# Reading a nanobody interface on a nuclear transport factor 2 family protein

A phenylalanine near the start of the target's first helix is ringed by nanobody side chains. The target, a nuclear transport factor 2 family protein from Alphaproteobacteria, presents this helix beside a strand. All structures and binding changes here come from computation, not observation.

Target sequence: MSNFEDLKAISAVAKLYFDGTHYSDGDKMERAFAEGCQIIGKTMREERDDWIASIRKRPSPDSKGAAYDYEIQAITIDNGVATAKLLTPINGMVFTDIMTLLKGEDGVWRVFAKVFYRQK

Starting nanobody: QVQLVESGGGLVQPGGSLRLSCAASRSFDDFLYMGWYRQAPGKERESVASHFIGGYIYYADSVKGRFTISRDNAKNTVYLQMNSLKPEDTAVYYCTTEDDETGRQSWGQGTQVTVSS

Backbone model:
């Protein structure tokens, strides 16, 4: 019954991330990603604050005319824990993001880790 | 304010099919999701199927495998293909959206689906 409400909330977190990356909006990124969140790829590891700072400084994908083509491919929810699999085409590359989310004591869902892989 | 225009409802026999359409006056990129609720007489309105931003699709358990939601971004239109219809599917079907910033829901006027022999 509340599964649909949690799906809405997690999709809203994903949208904050899509908007944050597409428009280089660090404030939306801070709303989506919990403090201390780890951003992990095969050759890169950053903490949330450093990663968001780099996003704030880059020319936004929108300013370069990029299409808004981000996808939510899967969501799995178990009580206050969730995963989301995303596809993010950014700057001519395509990434798979696997995010882990928790519903905090304040009732707000946030990302606590993002592990990603570059498909091309 | 978004306007939602539904069509495709009607009377159909059990086992039949219908296709509902809902056209929005604005782009899907402005919405967290666009989808369908239904309300049978004397019952609460319930979510049926939704197409979320980013392509994630939700179905209520009662319609899984029988209903398919899809969208045409160029036309700002979402479709609900309803197959293997049952008398229990009889309801007014409402198209709805939710603004991602305010959480405000907008609703169409509803379209009647009646499944009866």
């Amino acid at each position: 019954m509340s599964n649909f409400e949690d799906l809405k909330a997690i999709s809203a977190v994903a949208k904050l991330y899509f908007d944050g990356t597409h428009y280089s909006d660090g404030d939306k990124m801070e709303r989506a990603f919990a403090e201390g969140c780890q951003i992990i790829g095969k050759t890169m590891r950053e903490e949330r604050d450093d990663w968001i700072a780099s996003i704030r400084k880059r020319p936004s994908p929108d300013s370069k005319g990029a299409a808004y083509d981000y996808e939510i491919q899967a969501i799995t929810i178990d009580n206050g824990v969730a995963t989301a699999k995303l596809l993010t085409p950014i700057n001519g590359m395509v990434f798979t993001d696997i995010m882990t989310l928790l519903k905090g004591e304040d009732g707000v869902w946030r990302v606590f880790a993002k592990v990603f892989y570059r498909q091309k | 304010q978004v306007q939602l225009v539904e069509s495709g409802g009607g009377l159909v026999q059990p086992g039949g099919s219908l296709r509902l359409s809902c056209a929005a006056s604005r782009s899907f990129d402005d919405f967290l999701y666009m989808g369908w609720y239904r309300q049978a007489p004397g019952k609460e309105r319930e979510s049926v199927a939704s197409h979320f931003i980013g392509g994630y699709i939700y179905y209520a358990d009662s319609v899984k495998g029988r209903f398919t939601i899809s969208r045409d971004n160029a036309k700002n239109t979402v479709y609900l293909q309803m197959n293997s219809l049952k008398p229990e599917d009889t309801a007014v079907y409402y198209c709805t959206t939710e603004d991602d910033e305010t959480g405000r829901q907008s609703w169409g006027q509803g379209t009647q689906v009646t499944v009866s022999s």

Numbering is sequential along each chain, with no antibody scheme. Each candidate mutates the nanobody and is compared with the incumbent, the best design so far, initially the starting one.

## CDR1 and the helix

Candidate 1. Nanobody Tyr33 packs against target Phe4 and Lys8. What does Y33N do?

Prediction: Computed binding holds steady, and the incumbent stays. Asn33 only grazes Lys8, and the nanobody's Glu98 loses its salt bridge to that lysine, so neither contact seems essential.

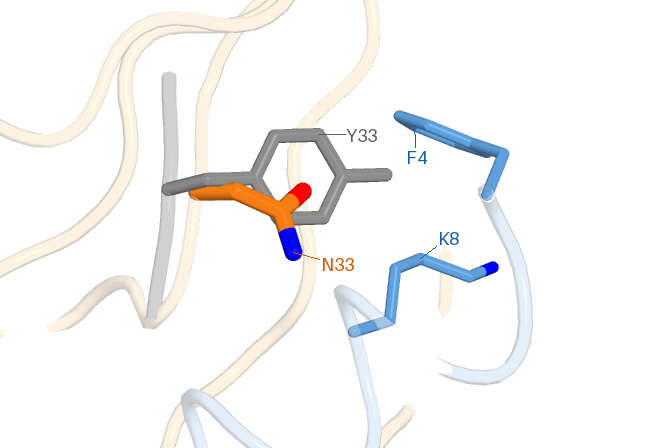
Y33N beside Phe4 and Lys8, with the old side chain gray, the new one orange and target residues blue. In every panel, a dashed line is a polar contact in that particular model; the text counts only contacts that most of the models share.

Candidate 2. What if Y33A is paired with Y56F, where the tyrosine covers target Leu7, Ile72, Ala74 and Ile75?

Prediction: Predicted affinity decreases. Phe56 keeps those partners while Ala33 has none, which points tentatively to the alanine.

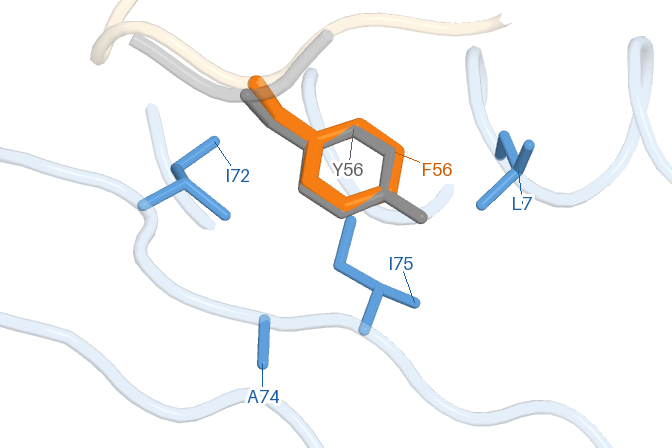
Y56F with target Leu7, Ile72, Ala74 and Ile75.

Candidate 3. Leu32 rests on target Lys8, Ser11 and Ala12, and Ile53 on Lys15. How do L32D and I53L fare?

Prediction: Computed binding goes down sharply, and no reliable pose emerges. Burying an aspartate may be costly, though the reshaped side chain at 53 could also contribute.

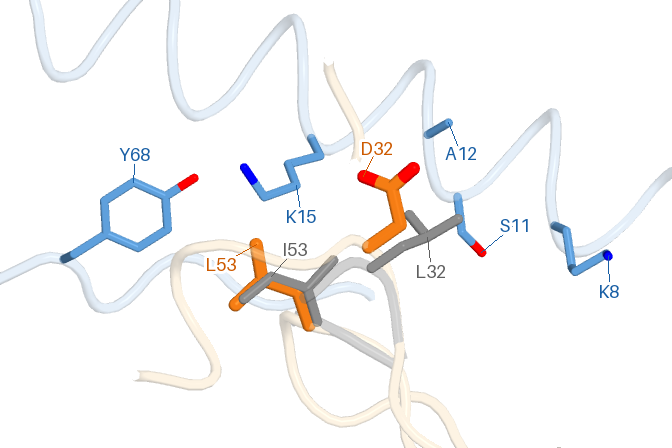
L32D and I53L near target Lys8, Ser11, Ala12 and Lys15.

## CDR2 across helix and strand

Candidate 4. Tyr58 lies against target Phe4 and Leu7. What follows from Y58Q?

Prediction: This candidate is predicted to bind far worse. Gln58 reaches only Leu7, and nanobody Ser47 also loses Phe4. A flexible amide probably covers this hydrophobic patch less well than a ring.

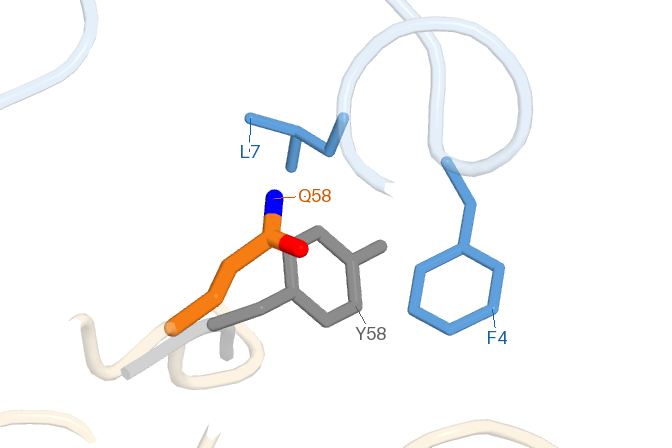
Y58Q with target Phe4 and Leu7.

Candidate 5. Phe52 contacts target Phe4, Leu7, Lys8 and Ser11. What happens with F52M plus Y58S, which replaces the other ring on Leu7 and Phe4?

Prediction: The pair is predicted to weaken binding greatly. Met52 keeps the same partners, but Ser58 hardly reaches Phe4 or Leu7. Losing the ring at 58 could suffice, so methionine's effect is unresolved.

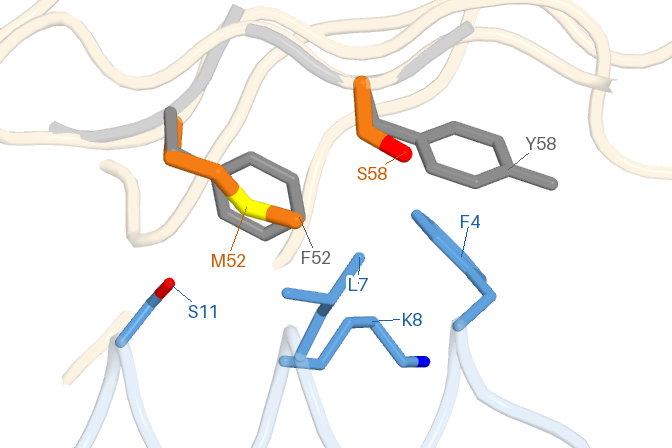
F52M and Y58S with target Phe4, Leu7, Lys8 and Ser11.

Candidate 6. Glu98 forms a salt bridge with target Lys8. What about E98I together with Y58K, facing Phe4 and Leu7?

Prediction: Predicted affinity decreases steeply, leaving the pose uncertain. Lysine plausibly suits the hydrophobic patch poorly, but the two mutations cannot be separated.

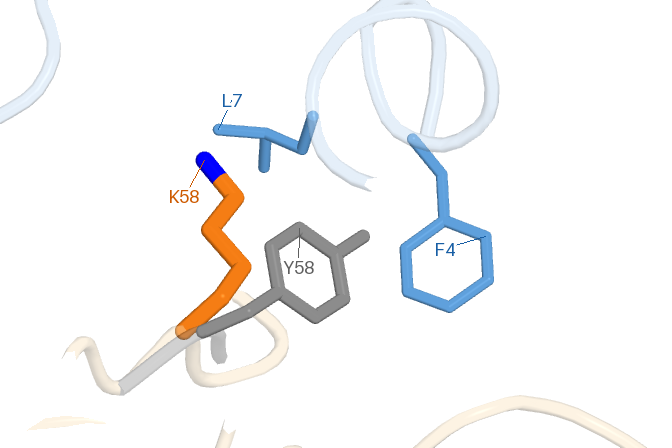
Y58K with target Phe4 and Leu7.

Candidate 7. Gly54 makes a backbone-to-backbone hydrogen bond with target Ile72, which Tyr56 also touches. What do G54S and Y56L bring?

Prediction: Computed binding goes down a long way. Ser54 touches Ile72 without the hydrogen bond, and Leu56 keeps Leu7 and Ile75 but misses Ile72 and Ala74. Either loss might loosen the hold on the strand.

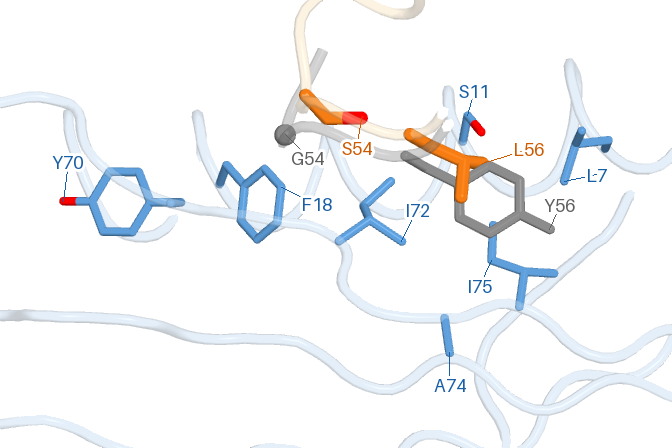
G54S and Y56L near target Leu7, Ile72, Ala74 and Ile75.

Candidate 8. What does G54K alone do at that link to Ile72?

Prediction: It is predicted to bind much worse. Lys54 leans on target Glu71, and the backbone bond disappears. Glycine probably allows a close approach or backbone shape that a side chain obstructs.

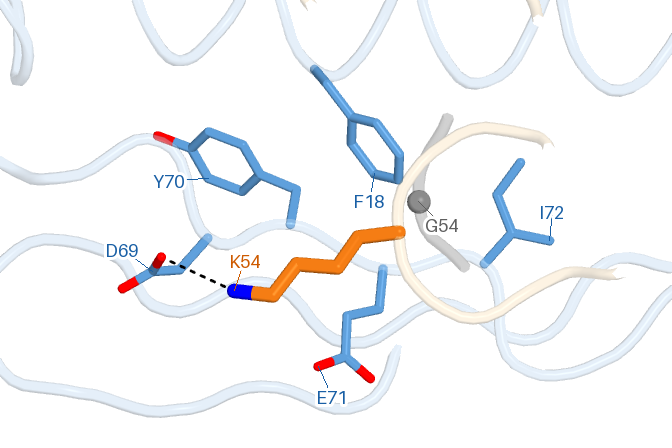
G54K near target Glu71 and Ile72.

Candidate 9. Asp100 forms a salt bridge with target Lys15, close to the like-charged Asp19. How does D100Y fare with F52Y, on the helix?

Prediction: Predicted affinity decreases greatly, with no dependable pose. The added hydroxyl at 52 may crowd the helix, or the missing charge at 100 may matter.

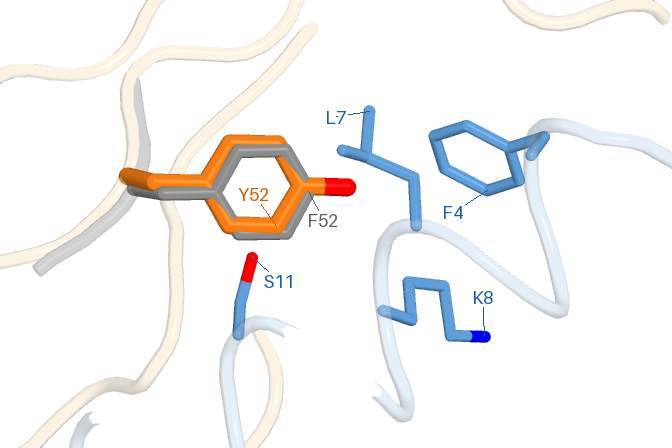
F52Y with target Phe4, Leu7, Lys8 and Ser11.

Candidate 10. Phe52 touches target Lys8 as well as Phe4, Leu7 and Ser11. What is the effect of F52E?

Prediction: This mutation is predicted to weaken binding severely, and the nanobody cannot be placed confidently. Any attraction to Lys8 apparently fails to repay the lost hydrophobic packing.

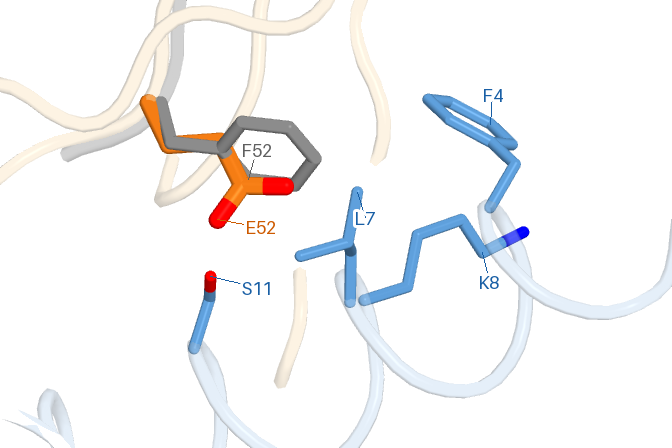
F52E laid onto the incumbent's pose, with target Phe4, Leu7, Lys8 and Ser11.

Candidate 11. Ser50 touches target Phe4, and Tyr56 spans Leu7 and the strand. What comes of S50T with Y56W?

Prediction: Computed binding goes down heavily, without a trustworthy pose. Both side chains grow, so crowding at either is possible.

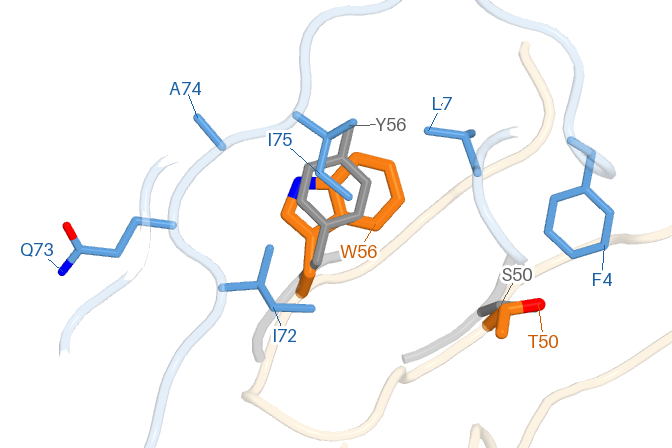
S50T and Y56W near target Phe4, Leu7, Ile72 and Ile75.

Candidate 12. Tyr33 and Tyr58 both touch target Phe4. What do Y33G and Y58F do?

Prediction: The candidate is predicted to bind worse. Phe58 retains Phe4 and Leu7, but Gly33 makes no lasting contact, Ser50 loses Phe4 and Phe52 loses Leu7. Position 33 may help support its neighbours, although it is not isolated here.

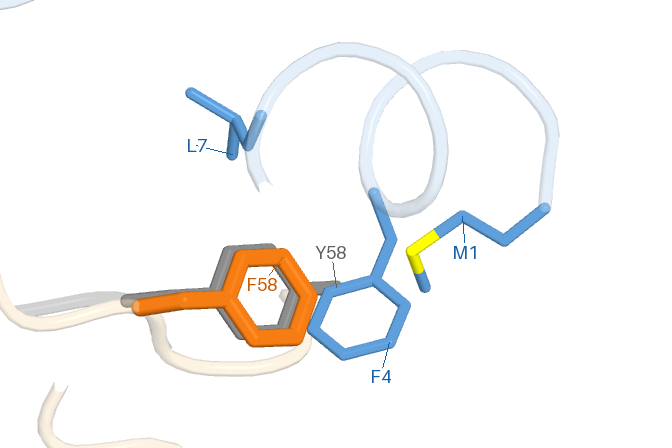
Y58F with target Met1, Phe4 and Leu7.

## CDR3 and the lysine face

Candidate 13. Neither Arg104 nor Gln105 consistently touches the target. What about R104E and Q105E?

Prediction: Predicted affinity increases, making this the incumbent. Glu105 forms a salt bridge with target Lys8, Glu104 stays unengaged, and Asp100 no longer sits near target Asp19. The bridge is a likely contributor, but a more negative loop may also suit the lysine-bearing helix.

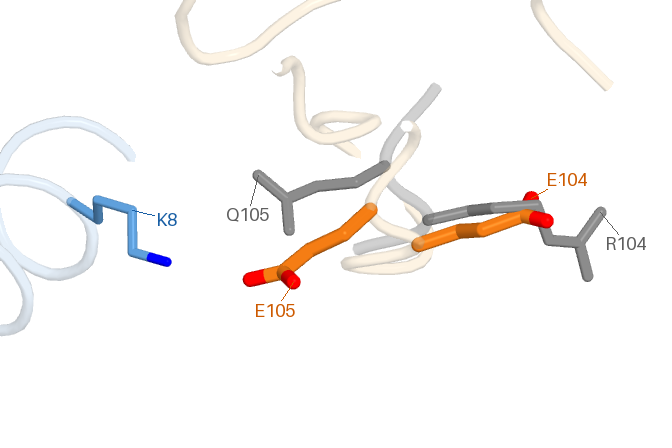
R104E and Q105E with target Lys8.

## Around the strand

Candidate 14. Gly55 only brushes target Ile72. What does G55N do?

Prediction: Computed binding goes up, and Asn55 joins Glu104 and Glu105 in the incumbent. It touches target Glu71 and Ile72 only lightly, so the contacts leave the gain unexplained.

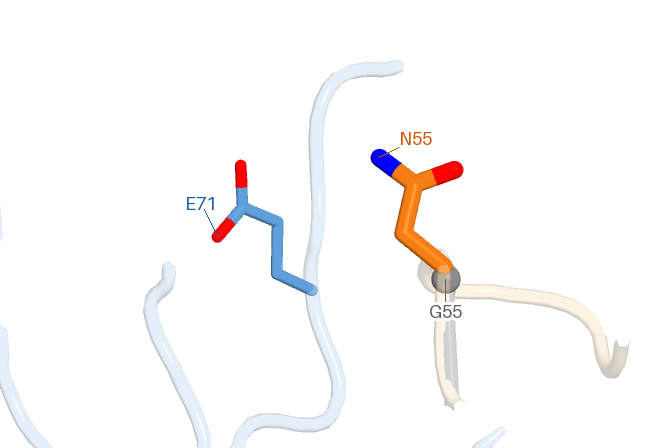
G55N with target Glu71.

Candidate 15. With Ser50 on target Phe4 and Tyr56 across Leu7 and the strand, how do S50Q and Y56K fare?

Prediction: They are predicted to weaken binding. Gln50 still meets Phe4, but Lys56 loses Ala74 and Ile75. The Glu105 salt bridge vanishes and nanobody Tyr37 leaves Phe4. New contacts, including nanobody Asp29 with target Lys15, suggest a shifted fit that does not compensate.

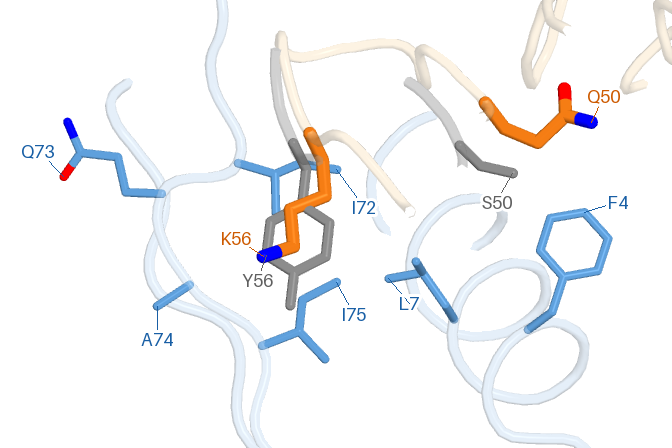
S50Q and Y56K near target Phe4, Leu7, Ala74 and Ile75.

Candidate 16. Tyr56 covers target Leu7, Ile72, Ala74 and Ile75. What does Y56F do alone?

Prediction: Predicted affinity is essentially unchanged, and the incumbent keeps tyrosine. Phe56 has the same partners, so the hydroxyl seems dispensable. This also implicates Y33A in candidate 2, albeit on an earlier background.

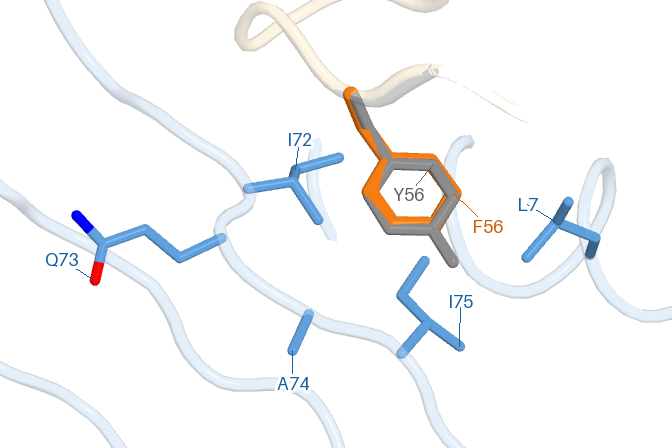
Y56F with target Leu7, Ile72, Ala74 and Ile75.

Candidate 17. Ser50 meets target Phe4, and Gly54 bonds to the Ile72 backbone. What follows from S50T with G54D?

Prediction: The pair is predicted to bind far worse, with no credible pose. Losing glycine fits the earlier results at 54, but Thr50 remains a suspect too.

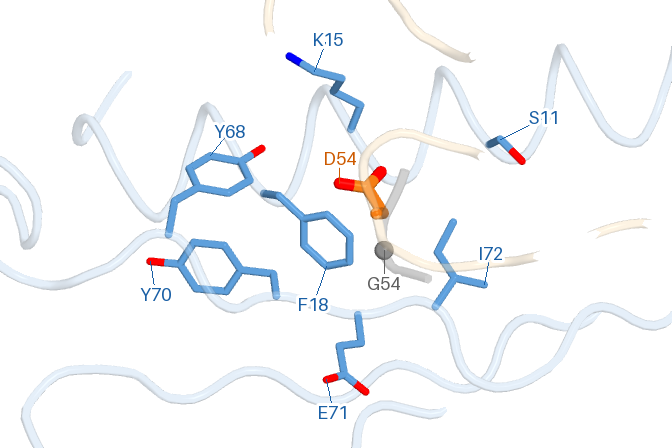
G54D near target Tyr70, Glu71 and Ile72.

## The contacts at Lys8

Candidate 18. Tyr33 packs on target Phe4 and Lys8, and Glu98 forms a salt bridge with Lys8. What do Y33F and E98Q do?

Prediction: Together they are predicted to strengthen binding, and both are kept. Phe33 packs on Lys8 alone, which Gln98 merely skims. With Glu105 paired to that lysine, another acid may be unnecessary, but the contacts do not explain the gain or assign it to either mutation.

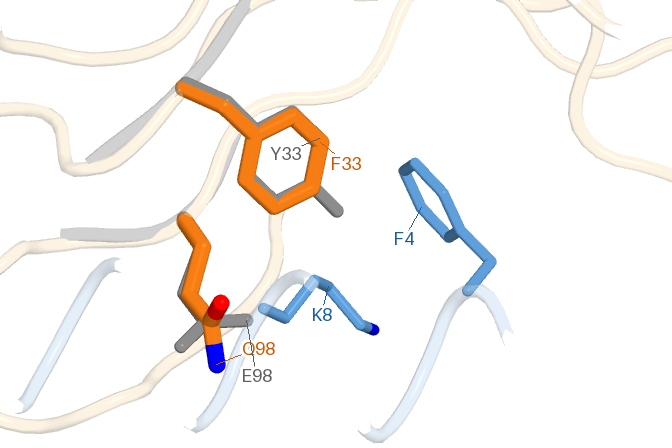
Y33F and E98Q with target Phe4 and Lys8.

## What the target wants

Candidate 18 is the best overall, carrying Y33F, G55N, E98Q, R104E and Q105E. Its modelled interface is confident, and it is predicted to bind far better than the start.

Final nanobody: QVQLVESGGGLVQPGGSLRLSCAASRSFDDFLFMGWYRQAPGKERESVASHFIGNYIYYADSVKGRFTISRDNAKNTVYLQMNSLKPEDTAVYYCTTQDDETGEESWGQGTQVTVSS

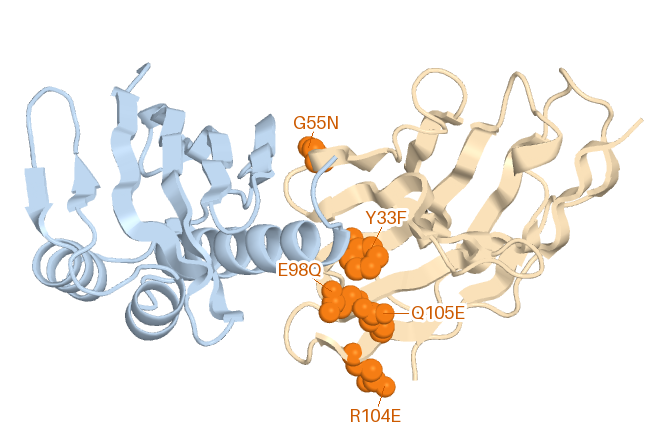
The final complex, with the target pale blue, the nanobody pale orange and mutated side chains as orange spheres.

The predictions favor aromatic cover for target Phe4, Leu7 and the adjoining strand: Phe52, Tyr58, and tyrosine or phenylalanine at nanobody position 56. They favor Gly54 for its backbone bond to target Ile72, with asparagine beside it. Along the helix, the best design places Phe33 on Lys8 and offers Glu105 and Asp100 to Lys8 and Lys15. It retains Leu32, Ser50 and Ile53, whose individual roles remain untested.

The clearest things to avoid, by these predictions, are a side chain at 54, an acid at 52 and a polar replacement for the ring at 58. Alanine or glycine at 33 and larger residues at 50 also warrant caution, though they appear only in paired mutations.